The starting design was a 117-residue nanobody modelled against a cupin type-2 domain-containing protein from Chloroflexota. It sat across the target's strands and neighbouring loops, using CDR2, CDR3 and part of its framework.

Target sequence: MTILNKKDPEILGPGVERHEIVSGDTGADSLSVAEVNVDSDSTVPTHLHPTEEAMVITEGQLEAVIGDQVVSVSAGQTVYAPAGVKHGFKNISGSKASILAIFPTGKVERTLVD

Starting nanobody: QVQLVESGGGLVQAGGSLRLSCAASGIILKRFSNAWYRQDPGKQRALVARITVSGGIVYDDSVKGRFTISRDNAKNTVHLQMNSLKPEDTAVYYCNAFDLRKNRDYWGQGTQVTVSS

Here is the predicted structure of the unmutated complex.
Amino acid sequence: MTILNKKDPEILGPGVERHEIVSGDTGADSLSVAEVNVDSDSTVPTHLHPTEEAMVITEGQLEAVIGDQVVSVSAGQTVYAPAGVKHGFKNISGSKASILAIFPTGKVERTLVD
Amino acid sequence: QVQLVESGGGLVQAGGSLRLSCAASGIILKRFSNAWYRQDPGKQRALVARITVSGGIVYDDSVKGRFTISRDNAKNTVHLQMNSLKPEDTAVYYCNAFDLRKNRDYWGQGTQVTVSS
């Protein structure tokens, strides 16, 4: 049994920080968990993964893209992206937003949509 | 191909009003997040007002109750009604359309708003 703290942030882009919590580096075979913090008016650029992802909104309100759909999401809701389906977020609130990202892999790969 | 053209800026006395308009061609504005940004000399553009694809509206705290963003889908335009103008509202105002699906911003050329005391 291992108690884990979030790591120092990785900068994913302007106003977007990712804090890894669980991954292959912490001994997980098939699990990654990270906290993503999004400043007001900042964007998590649309991207995709070779695996599915669950994105639990823990704070704030964002506009989310899933495939070609754009919807508003807020704290308490979860965005699910199947493998290979593009997704992204824009923080549409006046304060910070937070997302708990969960993957069925110990090593997360991402491909930006350009 | 894609053009956003702002109009309606100018010089106005404090307490006055202006209505900014942004006409779009090459895109259908309601499919995008639409915003007005302002830029002060030497600073980055700052959000003033946004109307999202989902229809949500966000204002910067400094303009709440004074400015109103709206979209006319039939004319493919976005507007910013600016009431009770203050000298600190002086800036270049830009129309923005953002395509979250493609991570792509479109910007107008900007329109100057100058509020004299």

Numbering runs sequentially along each chain, not by an antibody scheme. The binder's framework residues Tyr37 and Leu47 met target Asp41, CDR2 lay against Glu63, Val70 and Ile92, and CDR3 stretched from Thr43 and Lys90 to the Pro45–Thr46 loop. All structures and binding effects here were computed, not measured. Each round applied swaps to the best design so far, called the reference. Swapped residues are always the binder's, and their partners the target's.

Round 1 tried p.Arg101Gly in CDR3, where the arginine touched Val70 and hydrogen-bonded to the Asp68 backbone. Computationally, the variant bound comparably to the reference, which was kept. Gly101 made a backbone hydrogen bond to Lys86, suggesting that the long side chain was dispensable.

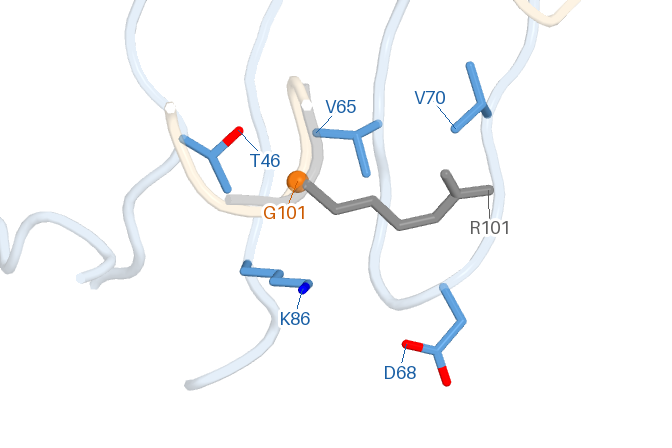
Round 1's p.Arg101Gly near Thr46, Val70 and Lys86, with the old side chain gray, the new residue orange and target residues blue. In every panel, a dashed line is a polar contact in that particular model; the description keeps to bonds found in a majority of the models.

Round 2 combined p.Ser33Tyr/p.Asn103Asp. Ser33 in CDR1 grazed Glu63, while Asn103 in CDR3 rested on Pro45 and Thr46 and hydrogen-bonded to the backbones of Thr46 and Val113. Predicted binding was far weaker than the reference's, with no reliable placement. Aspartate lacks asparagine's hydrogen-bond donor, though the bulky tyrosine could also have been responsible.

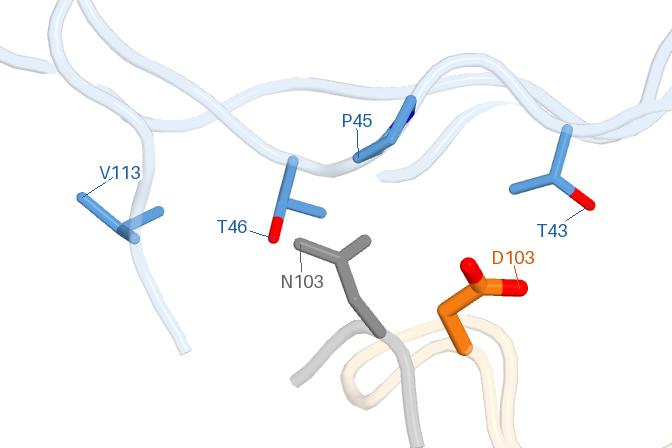
The p.Asn103Asp swap near Pro45, Thr46 and Val113.

Round 3 made p.Arg50Thr/p.Phe98Arg/p.Leu100Asp. Arg50 in CDR2 formed a salt bridge with Asp41 and touched the like-charged Lys90. In CDR3, Phe98 lay on Thr43 and Lys90, and Leu100 nestled against Ala64, Val65, Gly88 and Phe89, its backbone bonded to Thr46. Modelled affinity fell sharply, leaving the pose uncertain. The lost salt bridge, a positive charge beside Lys90 and a carboxylate in a nonpolar patch were all plausible causes.

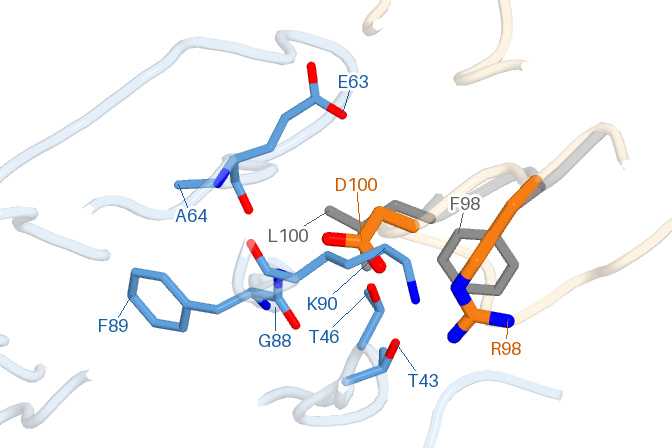
The p.Leu100Asp/p.Phe98Arg swaps near Phe89 and Lys90, overlaid on the earlier pose.

Round 4 tested p.Ser33Thr/p.Val58Arg/p.Asn103Phe. Ser33 skirted Glu63, Val58 in CDR2 touched Ile92, and Asn103 held Thr46 and Val113. The computed interaction lost much of its strength, and no dependable pose emerged. Phenylalanine cannot supply the amide's bonds, and arginine may have suited Ile92 poorly.

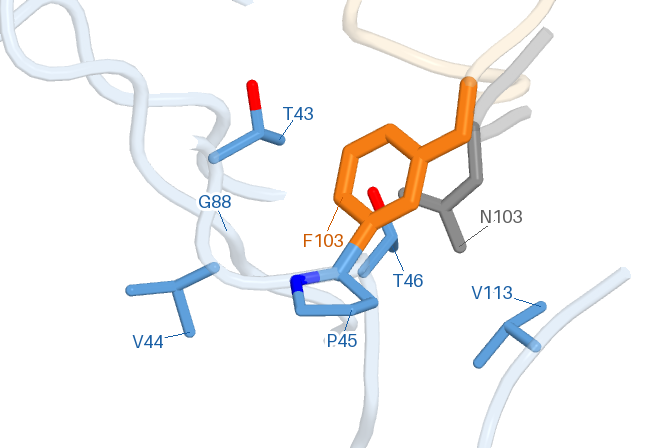
The p.Asn103Phe swap near Pro45, Thr46 and Val113.

Round 5 introduced p.Gly56Ile at a CDR2 position with no consistent target contact. In silico, affinity improved greatly, and the variant became the reference. Ile56 settled against Ile92, and Arg101 gained contact with Val65. The new side chain probably helped bury the hydrophobic Ile92, alongside the binder's Thr52 and Val58.

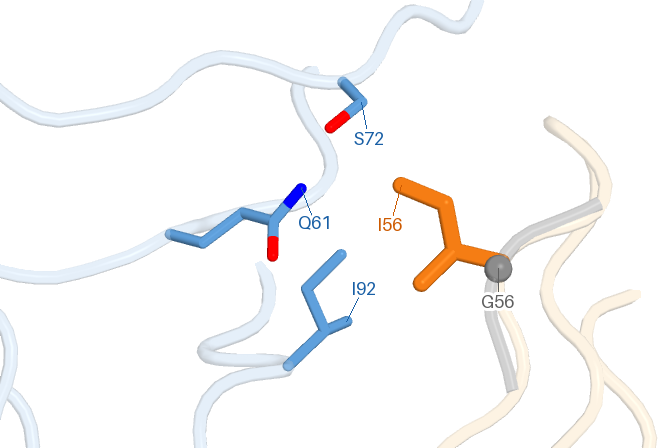
The p.Gly56Ile swap near Gln61, Ser72 and Ile92.

Round 6 made p.Arg50Phe, replacing the arginine paired with Asp41 beside Lys90. The binder was predicted to bind far more loosely and could not be placed reliably. The salt bridge apparently outweighed any repulsion from Lys90, although the ring may also have fitted badly.

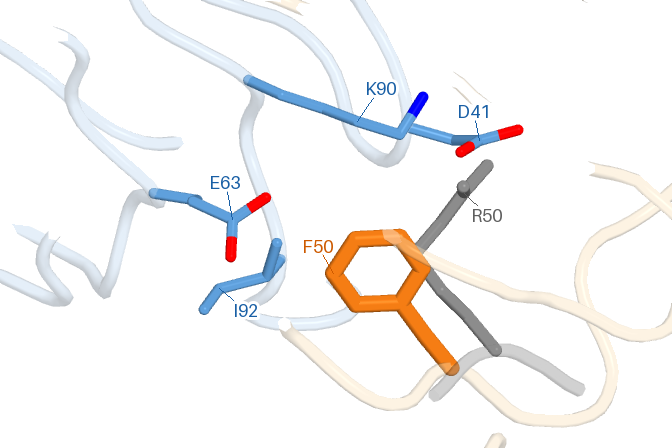
The p.Arg50Phe swap near Asp41 and Lys90.

Round 7 paired p.Thr52Ala/p.Phe98Leu. Thr52 in CDR2 now hydrogen-bonded to Glu63 and touched Ile92, while Phe98 covered Thr43 and Lys90. Computationally, the variant bound more favorably and became the reference. Ala52 kept only Ile92, and Leu98 only Lys90. Arg101 gained contact with Asp68 and a backbone bond to Lys86, while Arg50 left Lys90 and Leu100 left Gly88. Smaller side chains may have let the loops settle better, but neither swap was tested alone.

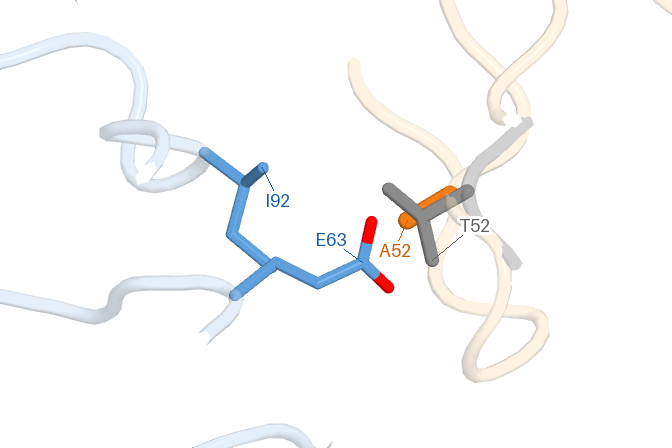
The p.Thr52Ala swap near Glu63 and Ile92.

Round 8 tried p.Ser54His/p.Arg101His. Ser54 in CDR2 bonded to Glu63 through backbone and side chain, while Arg101 touched Val65, Asp68 and Val70 and bonded to Lys86. Binding was assessed computationally as much weaker than the reference's. His54 traded Glu63 for Val70, and His101 kept the packing but lost the Lys86 bond. Either loss could have mattered.

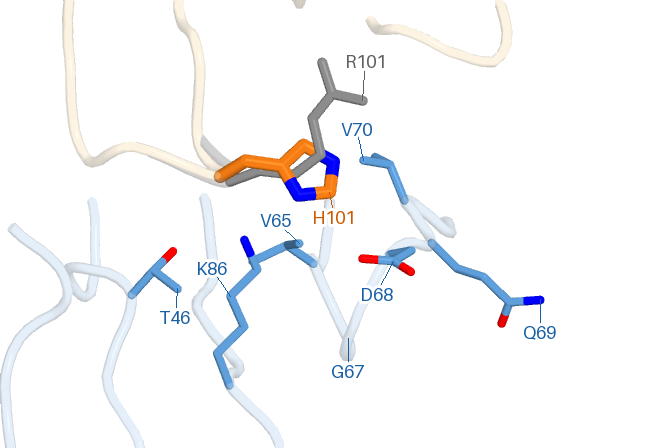
The p.Arg101His swap near Val65, Asp68, Val70 and Lys86.

Round 9 combined p.Val53Ile/p.Ser54Asp/p.Leu100Glu. Val53 in CDR2 touched Val70 and Glu63, both it and Ser54 bonded to Glu63, and Leu100 lay on Val65 and Phe89. Predicted affinity dropped steeply, with no trustworthy pose. Charge in the leucine's nonpolar seat was one likely cause among the swaps.

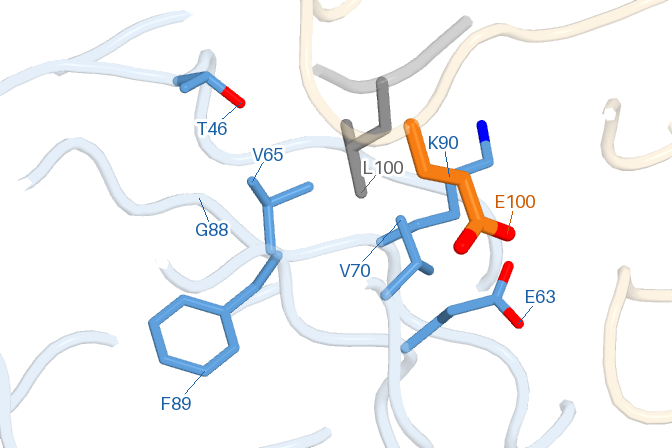
The p.Leu100Glu swap near Val65 and Phe89, overlaid on the earlier pose.

Round 10 isolated p.Ser54Asp, replacing the serine bonded to Glu63. The modelled interaction kept about the strength of the reference, which stayed. Asp54 bonded to Ser72's backbone and side chain instead. Ser33 and Ala52 picked up Glu63, and Arg50 reached Ile92, while Val53 lost its packing with Glu63 and Ile56 left Ile92. The new contacts seemingly offset the losses, so this swap alone did not explain round 9.

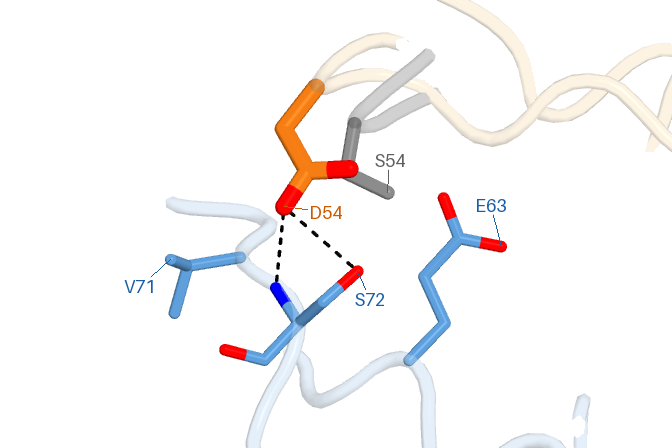
The p.Ser54Asp swap near Glu63 and Ser72.

Round 11 revisited p.Arg101Gly, with the arginine now spanning Val65, Asp68 and Val70 and bonded to Lys86. In silico, affinity was on par with the reference, which again stayed. Gly101 retained the backbone bond to Lys86, and Leu100 regained Gly88. The side chain again appeared to add little.

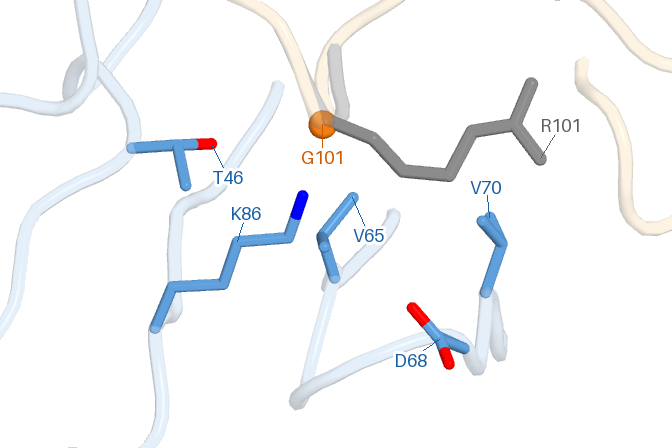
The p.Arg101Gly swap near Val65, Asp68, Val70 and Lys86.

Round 12 made p.Phe32Leu/p.Asn34Thr/p.Arg101Gly. Neither Phe32 nor Asn34, both in CDR1, had a lasting target contact, and Arg101 sat as before. The binder was predicted to bind tighter and became the reference. The interface changed as in round 11, with Leu32 and Thr34 still making no regular contact. Since glycine alone was neutral, the CDR1 swaps probably contributed, but the contacts did not explain how.

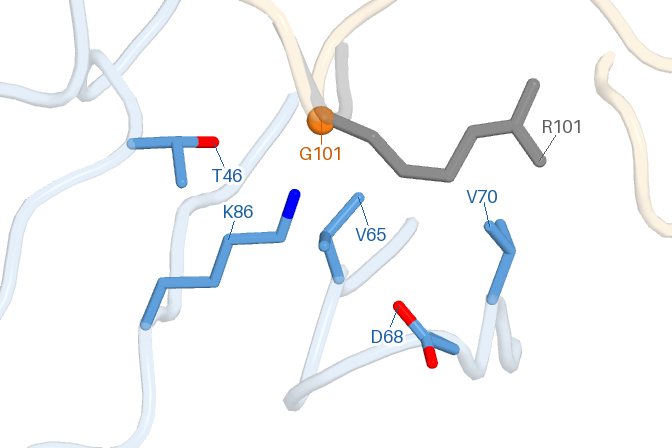
The p.Arg101Gly swap near Thr46, Val65 and Lys86.

Round 13 tested p.Ala52Lys, where alanine sat against Ile92. Computationally, the variant bound far less favorably than the reference, and its placement was unresolved. A long, charged side chain probably did not fit where alanine and threonine had.

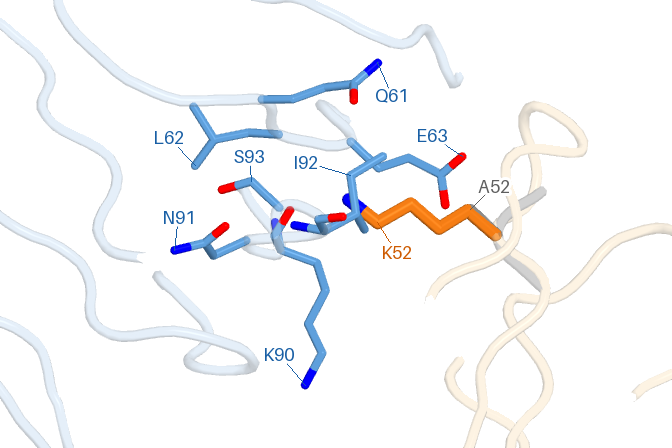
The p.Ala52Lys swap near Glu63, Lys90 and Ile92, overlaid on the earlier pose.

Round 14 paired p.Gly101Asn/p.Asn103Tyr. Gly101 bonded to Lys86, and Asn103 to Thr46 and Val113. The variant's computed binding was much weaker. Asn101 preserved the Lys86 bond, but Tyr103 merely lay on Thr43 and Pro45, while Ile56 lost Ile92 and Leu100 lost Gly88. The missing bonds at position 103 were the likeliest cause, though that swap was not isolated.

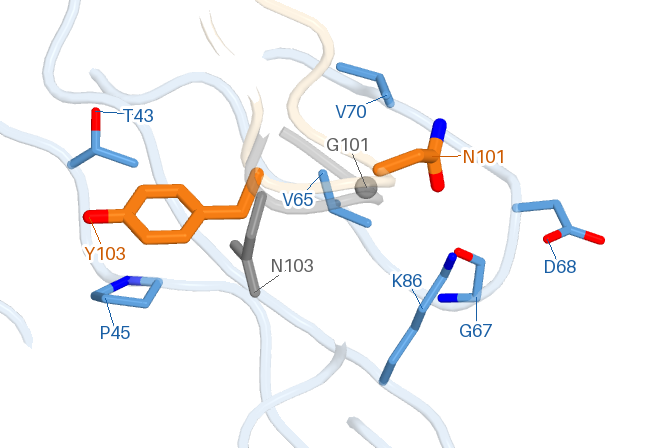
The p.Gly101Asn/p.Asn103Tyr swaps near Thr43, Pro45 and Lys86.

Round 15 tried p.Ser54Asn at the serine anchoring Glu63. Predicted affinity fell. Asn54 only brushed Glu63 and Ser72. Unlike aspartate, it gave up the serine's bonds without forming replacements, which probably explained the decline.

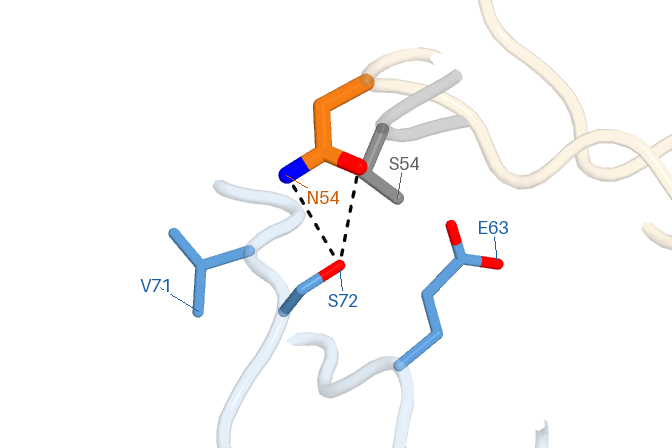
The p.Ser54Asn swap near Glu63 and Ser72.

Round 16 combined p.Ile56Pro/p.Leu98Glu/p.Leu100Ser. Ile56 touched Ile92, Leu98 touched Lys90, and Leu100 lay against Val65, Gly88 and Phe89. The modelled interaction weakened greatly, and no convincing pose was found. Any attraction between glutamate and Lys90 apparently could not offset lost nonpolar packing or a proline's constraint on CDR2.

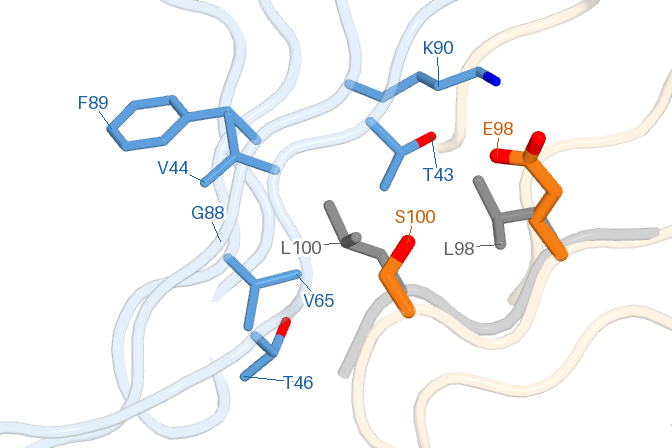
The p.Leu100Ser/p.Leu98Glu swaps near Val65, Phe89 and Lys90, overlaid on the earlier pose.

Round 17 made p.Val58Lys/p.Leu100Ala/p.Asn103Arg, replacing residues that met Ile92, the Val65–Phe89 patch and the Thr46 and Val113 backbones, respectively. In silico, affinity declined heavily, with the pose left in doubt. Charge beside Ile92, an underfilled patch and the lost amide may each have contributed.

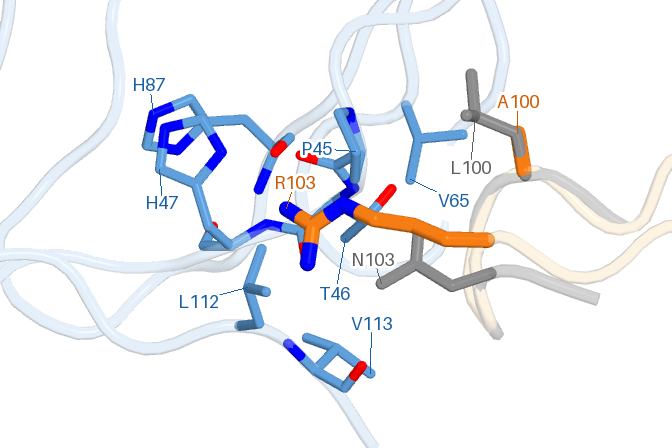
The p.Leu100Ala/p.Asn103Arg swaps near Thr46, Val65 and Val113, overlaid on the earlier pose.

The best design was round 12's, carrying p.Phe32Leu/p.Asn34Thr/p.Thr52Ala/p.Gly56Ile/p.Phe98Leu/p.Arg101Gly. It was predicted to bind far better than the start, with a confidently modelled interface.

Final nanobody: QVQLVESGGGLVQAGGSLRLSCAASGIILKRLSTAWYRQDPGKQRALVARIAVSGIIVYDDSVKGRFTISRDNAKNTVHLQMNSLKPEDTAVYYCNALDLGKNRDYWGQGTQVTVSS

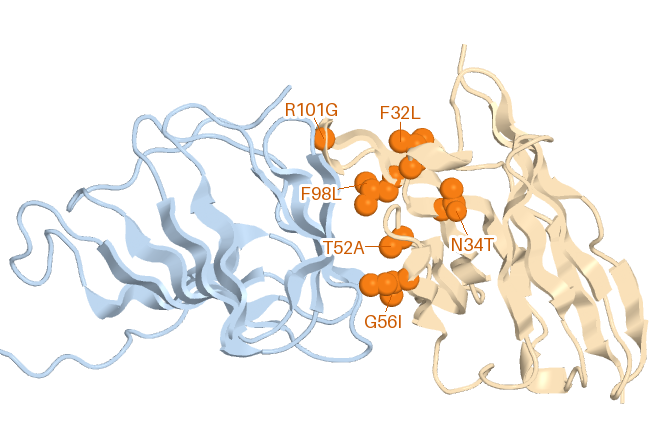
The final complex, with the target pale blue, the binder pale orange and side chains differing from the start as orange spheres.

Against this target, the predictions favored nonpolar cover for Ile92 from the binder's Ala52, Val58 and especially Ile56, the only swap to give a gain on its own. They favored Arg50 pairing with target Asp41, flanked by Tyr37 and Leu47, and Val53 and Ser54 holding target Glu63, with Asp54 an even trade through Ser72. In CDR3, they favored Leu98 against Lys90, Leu100 against Val65 and Phe89, and Asn103 bonding to the Thr46 and Val113 backbones. Position 101 could reach Lys86 without a side chain. The CDR1 pair Leu32 and Thr34 seemed to help indirectly.

The predictions disfavored phenylalanine at binder position 50, lysine at 52 and asparagine at 54. Every variant that replaced Leu100 or Asn103, or put a positive charge at 58, also fared far worse, though always alongside other swaps.